# Editing an antibody Fv against a SnoaL-like protein

The target is a SnoaL-like domain-containing protein from Pseudomonadota: MSDAVTDYDHLLRSNLNRVFNERDPAKREAAIAELFVETPVMFEPTDIVQGRDAISQVAGQLLQKFGADFAFVPIATAVGHHGLARLAWQAGPRGGPVAVTGADVAEIVDGRIARLWVLLDPPT

The starting Fv: VH: QVQLQESGPGLVKPSQTLSLTCSFSGFSLSTMGDAVGWIRQPSGKGLEWLAHIDFQGGKYYNPSLKSRLTISKDTSKNQVSLKITSVTAADTAVYFCAHINHFMRIFDYWGQGTLVTVSS VL: DIQMTQSTSSLSASVGDRVTITCRASQSVKGYLNWYQQKPGKAVKLLIYYAKYLESGVPSRFSGSGSGTDYTLTISSLQQEDFATYFCQQFYGLSFTFGQGTKLEIK

A model of the two together, with the target as the first chain:
């Protein structure tokens, strides 16, 4: 079987930029349909988010809660193999101080995100 | 809308334990990004952060007071409690509770405060 | 831990004046600094977060600046409703510490 080279970095950066940084629900939902399997699961520290629609709602609520200038920014190239990938990120006001850091860990099936763990670093 | 209200005893004798309750509405402390903290202000003085508790149950204490402080939450009642042991006149202050945006680490909504006097 | 100093405890000014309130940290807080307004009988209000960003609903005459250890809150044209006590607060360290406050009184 030819393993098409999965560009884990492109996939996980696209998730940050086109889903979790996207404030337009229609654009975000189109990106989710491209980047996620049909029945994805996102694991947050205190909640389990089931399905594409729920992921879109959580992303939108997060952006609204933290204000118009809040953005997630990758801090390194993603590392991945055998359908598992990790992308470290930071977040805060665009061009401003870092408010929070963390990582996305994703299980990839057929080039799409099947499960996503959002890992938050403790405050520094 | 987010609202917080402090309740406490008003008057406490020295060496006793001060117990404070914050009742809040407009958010659930089990929801990602929420935290509640306690800040006090002695008369004519500045603000002093005491403790806070986050949506995951993480507890954070002012290091200079840590041995005397206990913070807890009851998410089913939308309440956060603070206990301060072995009080003295130095603990006389207005006590505020406030919502904290856990990720931005800002105190974005405050209660109006409750005065506690420690009198011998 | 990190001490926050507001060297001016009380400041008098007239409506229309430009007012600057300063805050100094005992070590760099790297922009992790907020400004709050306290009026008698009212809840404390967040004005500026991360040294320079205006909270929603706060008038544009308020602005923040600074870096490292030195930070300022500026009111470009003082209004009657602006007399209050102003506090800076750092969140760079493991604990939150506030300045002792600057009371702004209108002449």
């Amino acid at each position: 079987m030819s393993d098409a080279v999965t560009d884990y970095d492109h996939l996980l950066r696209s998730n940050l930029n086109r889903v979790f940084n996207e404030r337009d629900p229609a654009k975000r939902e189109a990106a989710i349909a491209e980047l996620f399997v049909e029945t994805p699961v996102m694991f947050e520290p205190t909640d389990i988010v089931q399905g594409r629609d729920a992921i879109s709602q959580v992303a939108g609520q997060l952006l609204q809660k933290f204000g118009a200038d809040f953005a997630f920014v990758p801090i390194a190239t993603a590392v991945g193999h055998h359908g598992l990938a990790r992308l470290a990120w930071q977040a805060g006001p665009r061009g401003g101080p870092v408010a929070v850091t963390g990582a996305d860990v994703a299980e990839i099936v057929d080039g799409r995100i099947a499960r996503l763990w959002v890992l938050l670093d403790p405050p520094t | 809308q987010v609202q917080l209200q402090e309740s406490g005893p008003g008057l406490v004798k020295p060496s006793q334990t001060l117990s404070l309750t914050c009742s809040f509405s407009g958010f659930s402390l089990s929801t990602m990004g929420d935290a509640v903290g306690w800040i006090r202000q002695p008369s004519g003085k500045g603000l002093e952060w005491l403790a806070h508790i986050d949506f995951q149950g993480g507890k954070y204490y002012n290091p200079s007071l840590k041995s005397r402080l206990t913070i807890s939450k009851d998410t089913s009642k939308n309440q956060v409690s603070l206990k301060i042991t072995s009080v003295t006149a130095a603990d006389t202050a207005v006590y505020f509770c406030a919502h904290i945006n856990h990720f931005m680490r800002i105190f974005d909504y405050w209660g109006q405060g409750t005065l506690v006097t420690v009198s011998s | 831990d990190i001490q926050m100093t507001q060297s001016t405890s009380s400041l008098s000014a007239s409506v229309g004046d430009r007012v600057t309130i300063t805050c100094r940290a005992s070590q760099s807080v790297k922009g992790y600094l907020n400004w709050y307004q306290q009026k008698p009988g009212k809840a404390v209000k967040l004005l500026i977060y991360y040294a320079k960003y205006l909270e929603s609903g706060v008038p544009s005459r308020f602005s923040g600046s600074g870096s490292g250890t030195d930070y300022t809150l500026t009111i470009s044209s003082l209004q009657q409703e602006d007399f209050a006590t102003y506090f800076c607060q750092q969140f760079y360290g493991l604990s939150f510490t506030f300045g002792q406050g600057t009371k702004l009184e209108i002449k």

The site includes a helical stretch bearing L62, K65 and F66, strand residues such as F70, V100 and L120, and three proline-bearing patches: E44 to T46, P93 to A99, and the tail at P123 and T124. Binder residues are marked VH or VL, unmarked residues are the target's, and numbering is sequential along each chain.

Every structure and outcome here is computed, with nothing measured in a laboratory. Each variant is built on, and compared with, the best design so far, called the template.

## The proline-bearing patches

The first variant combines VH H102F and VL Y53F, a predicted improvement on the template. VH H102 only grazes target P123, whereas phenylalanine rests against it. VL F53 keeps the tyrosine's contacts with P93 and G96 but gives up a hydrogen bond to the R94 backbone. Elsewhere, VH F55 reaches L120 and VH Y60 reaches P123.

Nonpolar rings plausibly suit these proline surfaces, though neither edit can be credited alone. Both enter the template.

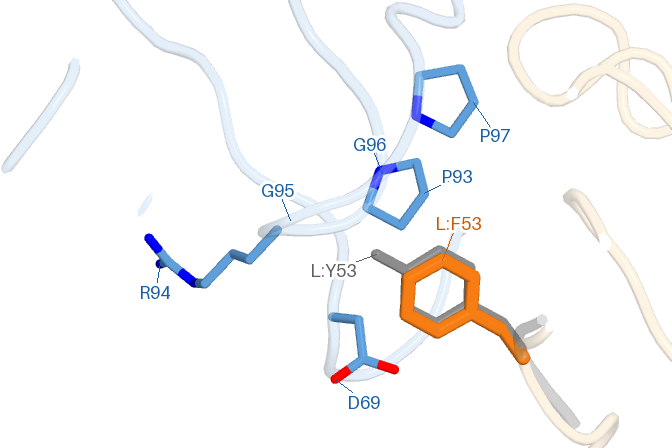
VL Y53F, with the old side chain in gray, the new one in orange, and target D69 and P93 to P97 in blue. The close-ups each come from a single predicted structure, whose polar contacts are dashed; the discussion ignores those that don't recur across predictions.

## The helix at K65 and F66

Modeling suggests that, with VH D34N and VL F96L, the binder loses much of its affinity. VH D34 forms a salt bridge with target K65, which neutral asparagine cannot reproduce, while VL F96 has no steady target contact. Losing the charge is a likely cause, but the variant has no reliable pose and the VL edit may also matter. The template stays.

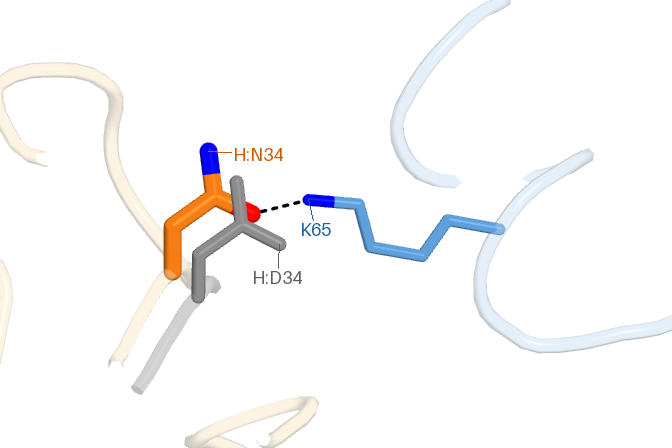
VH D34N beside target K65.

After VH N101S and VH F103W, the binder is expected to show a large loss in affinity. In the template, VH N101 touches F66 and hydrogen-bonds to the K65 backbone, while VH F103 nestles among F66, V100 and L120. Serine may be too short, or tryptophan too bulky, but the new binding geometry is too uncertain to tell. Neither edit is kept.

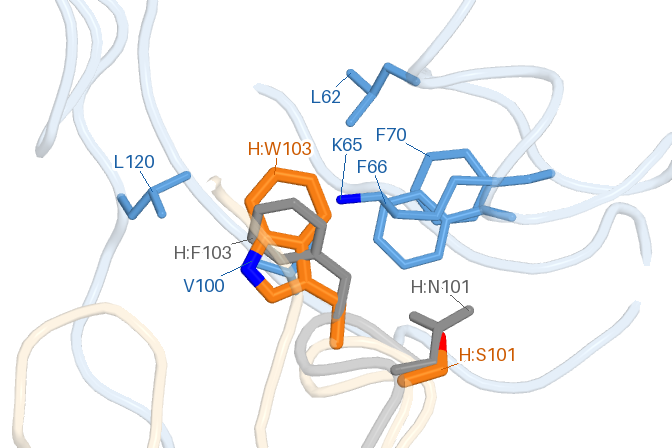
VH F103W and VH N101S with target L62, K65, F66, F70, V100 and L120.

## Around P45 and P93

The variant with VH F55N and VL Y50I is predicted to engage the target far less strongly than the template does. VH F55 covers P45, T46 and L120, and VL Y50 lies against P93, P97 and A99. The edits remove an aromatic face from each patch, and the Fv can no longer be placed with confidence. Either could be responsible, and both are dropped.

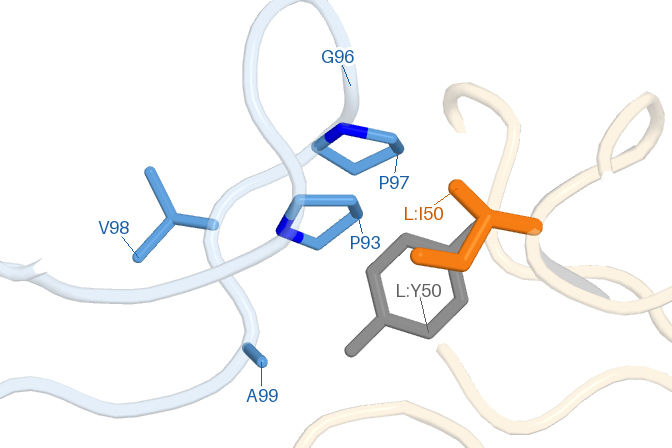
VL Y50I, laid onto the earlier design's pose, with target P93 and G96 to A99.

As a result of VL F91V, predicted affinity increases. Neither side chain at this CDR-L3 position contacts the target steadily. VL Y32 gains packing against V98, while VH F55 loses P45 and L120 and VH Y60 loses P123. These shifts do not explain the gain, although a smaller residue might let neighboring loops settle differently. The edit joins the template.

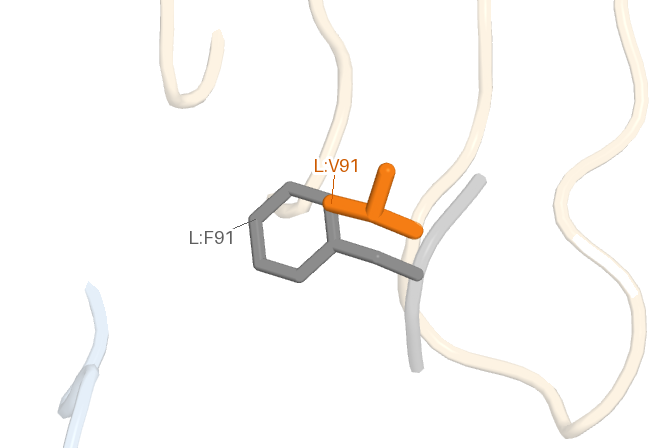
VL F91V, with no target residue close enough to be drawn.

Next come VH Q56L and VL Y49R, a predicted regression from the template. VH position 56 only skims P45 and T46 with either side chain. The framework residue VL Y49 leans on P93, whereas arginine merely brushes F66 and G67, and VL K52 loses its hydrogen bond to the G95 backbone. Looser contact around P93 may account for the decline. The pair is set aside.

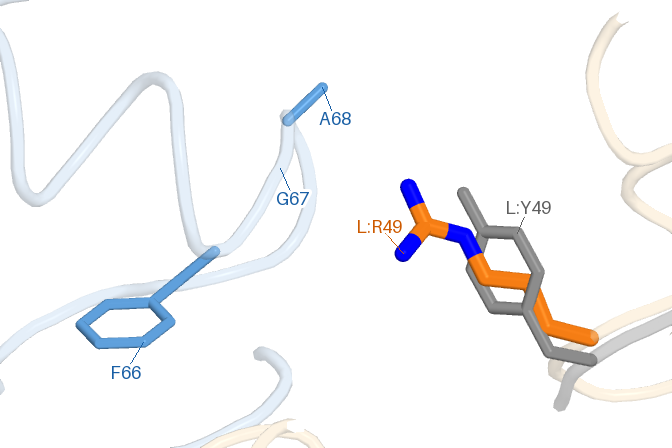
VL Y49R, with the old binder laid onto the new pose, near target F66, G67 and A68.

Modeling suggests that, upon the reversions VH F102H and VL F53Y, the binder loses affinity. Histidine retains little contact with P123. Tyrosine keeps the packing against D69, P93 and G96 and adds hydrogen bonds to the R94 and G96 backbones, but the bond from VL K52 to G95 disappears. New hydrogen bonds need not bring a net gain, since polar groups must shed water to form them. The template keeps both phenylalanines.

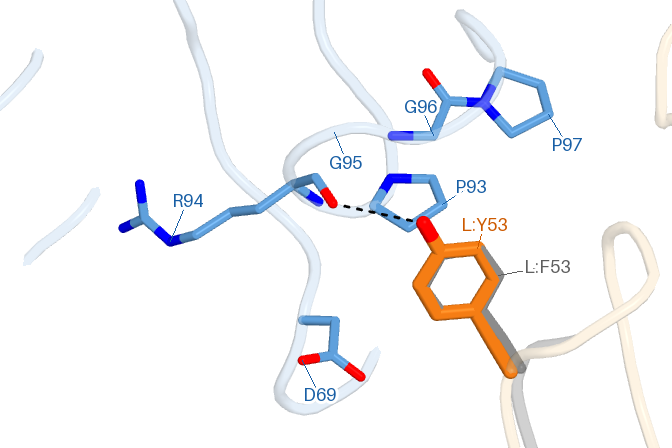
VL F53Y with target D69 and P93 to P97.

## The surface around F66 and F70

After VH M104L and VH I106T, the binder is expected to gain affinity over the template. VH M104 contacts F66, F70 and P93, while leucine keeps just the two phenylalanines. VH position 106 makes no steady target contact before or after. Elsewhere, VH Q56 settles against P45 and VH Y60 returns to P123.

Leucine, less flexible than methionine, may fit this aromatic surface at a lower cost in lost motion, but the threonine could contribute indirectly. Both edits are carried forward.

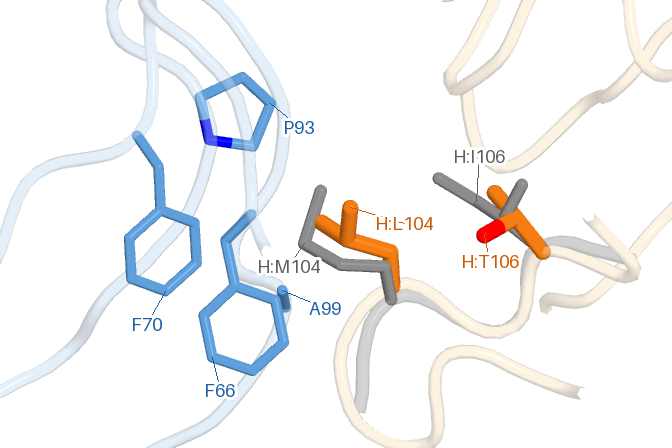
VH M104L and VH I106T with target F66, F70, P93 and A99.

The VH G33V variant is predicted to bind far less strongly than the template. Glycine hardly reaches F66, whereas valine presses against L62, K65 and F66. However, the backbone hydrogen bond from VH M32 to K65 is lost, as is the bond from VH R105 to the A99 backbone. The added bulk probably displaces CDR-H1 or restricts its backbone shape, so more contact at one position can mean a poorer fit overall. Glycine stays.

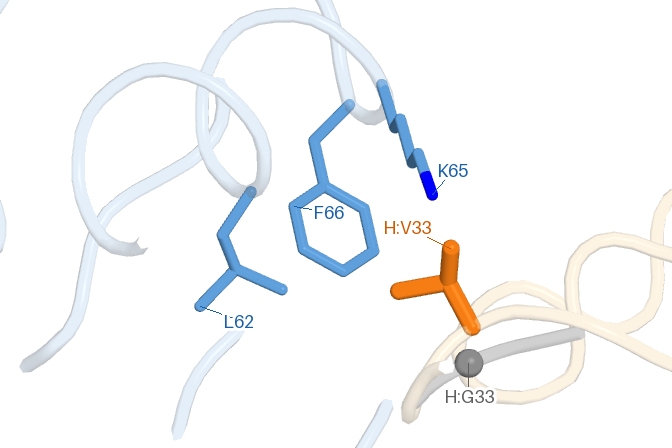
VH G33V with target L62, K65 and F66.

## The loops at P97 and P45

As a result of VL G31V and VL Y50L, computed affinity decreases sharply. Valine turns a glancing contact with P97 into a fuller one, and leucine keeps P93 and P97 but misses A99. VL Y32 also loses its packing against V98, and VH R105 its hydrogen bond to A99. This stretch may need tyrosine's broad ring, the room glycine leaves, or both. The template is unchanged.

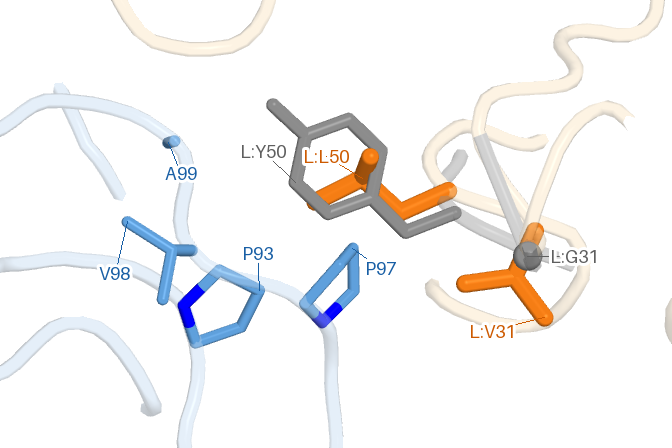
VL Y50L and VL G31V with target P93, P97, V98 and A99.

VH F55H, made alone, is a large predicted regression from the template. The phenylalanine rests on T46 in this template, and no dependable pose emerges with histidine. This edit isolates the position: a smaller, more polar ring appears to be a poor substitute, which also fits the earlier variant carrying asparagine here. Phenylalanine is retained.

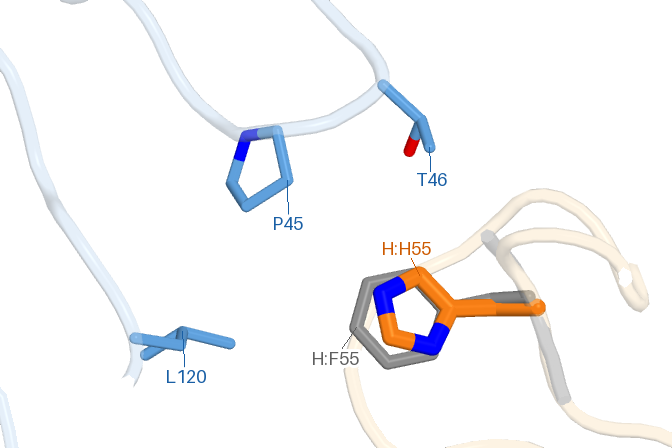
VH F55H with target P45, T46 and L120.

## CDR-L3 and the second CDR of each chain

Modeling suggests that, upon VL G93T, the binder gains affinity. Neither residue touches the target steadily, but the neighboring VL L94 now lies against P123 and T124. VH R105 also moves its hydrogen bond from the backbone of A99 to that of T124. Threonine may favor a CDR-L3 shape that meets the target's tail. The edit becomes part of the template.

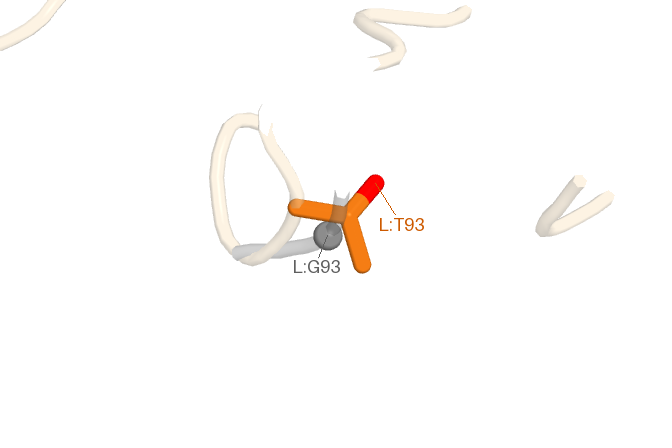
VL G93T, with no target residue near enough to be drawn.

After VH F55M and VL Y50H, the binder is expected to lose much of its affinity. In the template, VH F55 meets P45, T46 and L120, and VL Y50 meets P93, P97 and A99, but the variant's contacts cannot be assigned reliably. Methionine is nonpolar yet lacks a flat face, while histidine offers a smaller ring than tyrosine. Either difference could matter, and neither edit is kept.

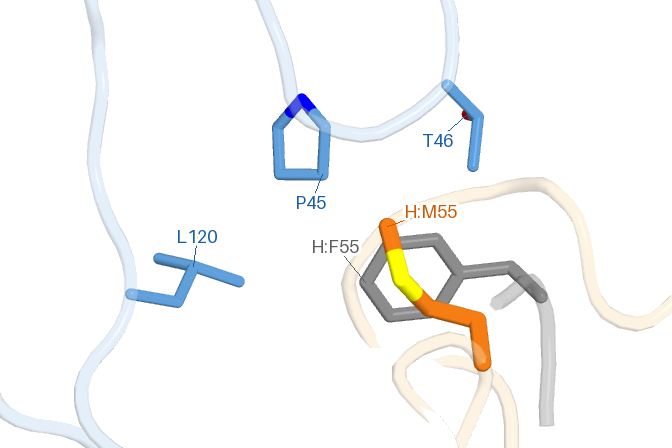
VH F55M with target P45, T46 and L120.

The variant with VH F102H and VL F53Y, now built on the updated template, is again predicted to bind less strongly. As before, contact with P123 fades, and tyrosine bonds to the R94 and G96 backbones while VL K52 loses G95. This time VH M32 also slips away from L62. The preference for the phenylalanine pair thus survives the intervening edits, and the pair remains.

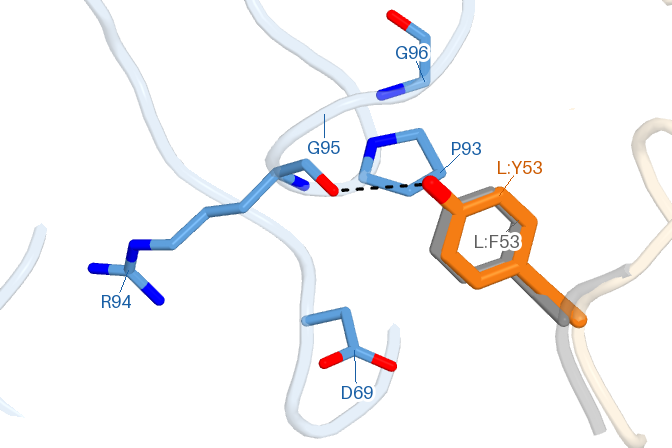
VL F53Y with target D69 and P93 to G96.

As a result of VH F55S and VL L94F, predicted affinity falls steeply. Serine offers little to replace the ring against P45, T46 and L120, and phenylalanine may crowd P123 and T124 where leucine fits. With no trustworthy pose, both explanations are tentative, though the first agrees with VH F55H. Both edits are discarded.

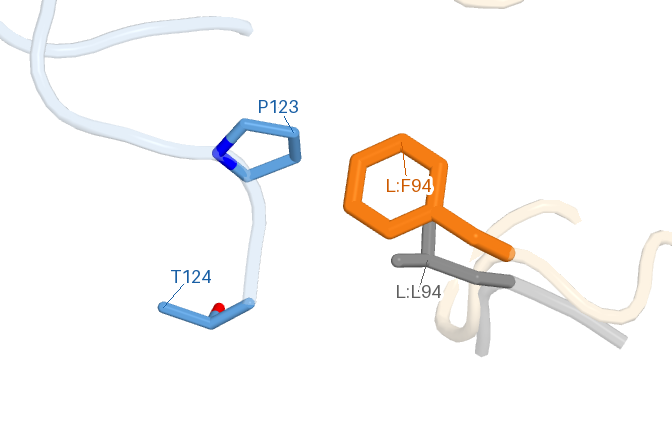
VL L94F with target P123 and T124.

VL F53T, on its own, is a large predicted regression from the template. Phenylalanine spans D69, P93 and G96, whereas threonine holds no lasting target contact. The hydrogen bonds from VL K52 to G95 and VH R105 to T124 vanish, along with the contact between VH Y60 and P123. A ring here probably helps seat the whole Fv, so the template keeps it.

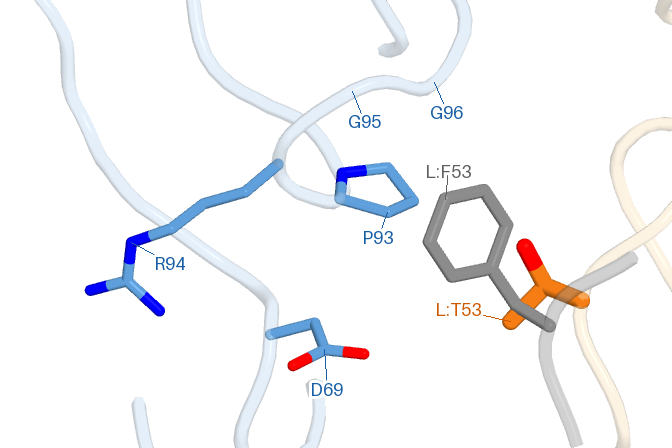
VL F53T with target D69 and P93 to G96.

## The whole interface

The best design carries VH H102F, M104L and I106T with VL Y53F, F91V and G93T. It is predicted to bind far better than the starting Fv, and its interface is modeled with confidence.

Its sequence: VH: QVQLQESGPGLVKPSQTLSLTCSFSGFSLSTMGDAVGWIRQPSGKGLEWLAHIDFQGGKYYNPSLKSRLTISKDTSKNQVSLKITSVTAADTAVYFCAHINFFLRTFDYWGQGTLVTVSS VL: DIQMTQSTSSLSASVGDRVTITCRASQSVKGYLNWYQQKPGKAVKLLIYYAKFLESGVPSRFSGSGSGTDYTLTISSLQQEDFATYFCQQVYTLSFTFGQGTKLEIK

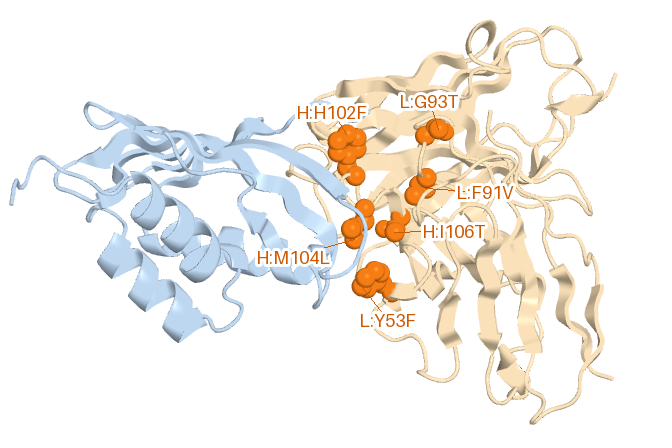
The final complex, with the target in pale blue, the binder in pale orange, and side chains that differ from the start as orange spheres.

The predictions favor nonpolar side chains over the surface formed by target F66, F70, V100 and L120, supplied by VH F103, VH L104 and VH M32. Beside them, they favor acidic VH D34 opposite K65 and glycine at VH position 33.

On the proline-bearing patches, they favor aromatic rings: VH F55 at P45 and T46, VL Y32, VL Y50 and VL F53 along P93 to A99, and VH F102 at P123. In CDR-L3, they favor VL V91 and VL T93, which seem to act indirectly, with VL L94 meeting the tail.

Single edits argue most clearly against bulk at VH position 33 and against smaller, more polar replacements for VH F55 or VL F53. With less certainty, paired edits argue against neutralizing VH D34, enlarging VH F103, replacing VL Y50, or trading nonpolar contact for extra hydrogen bonds.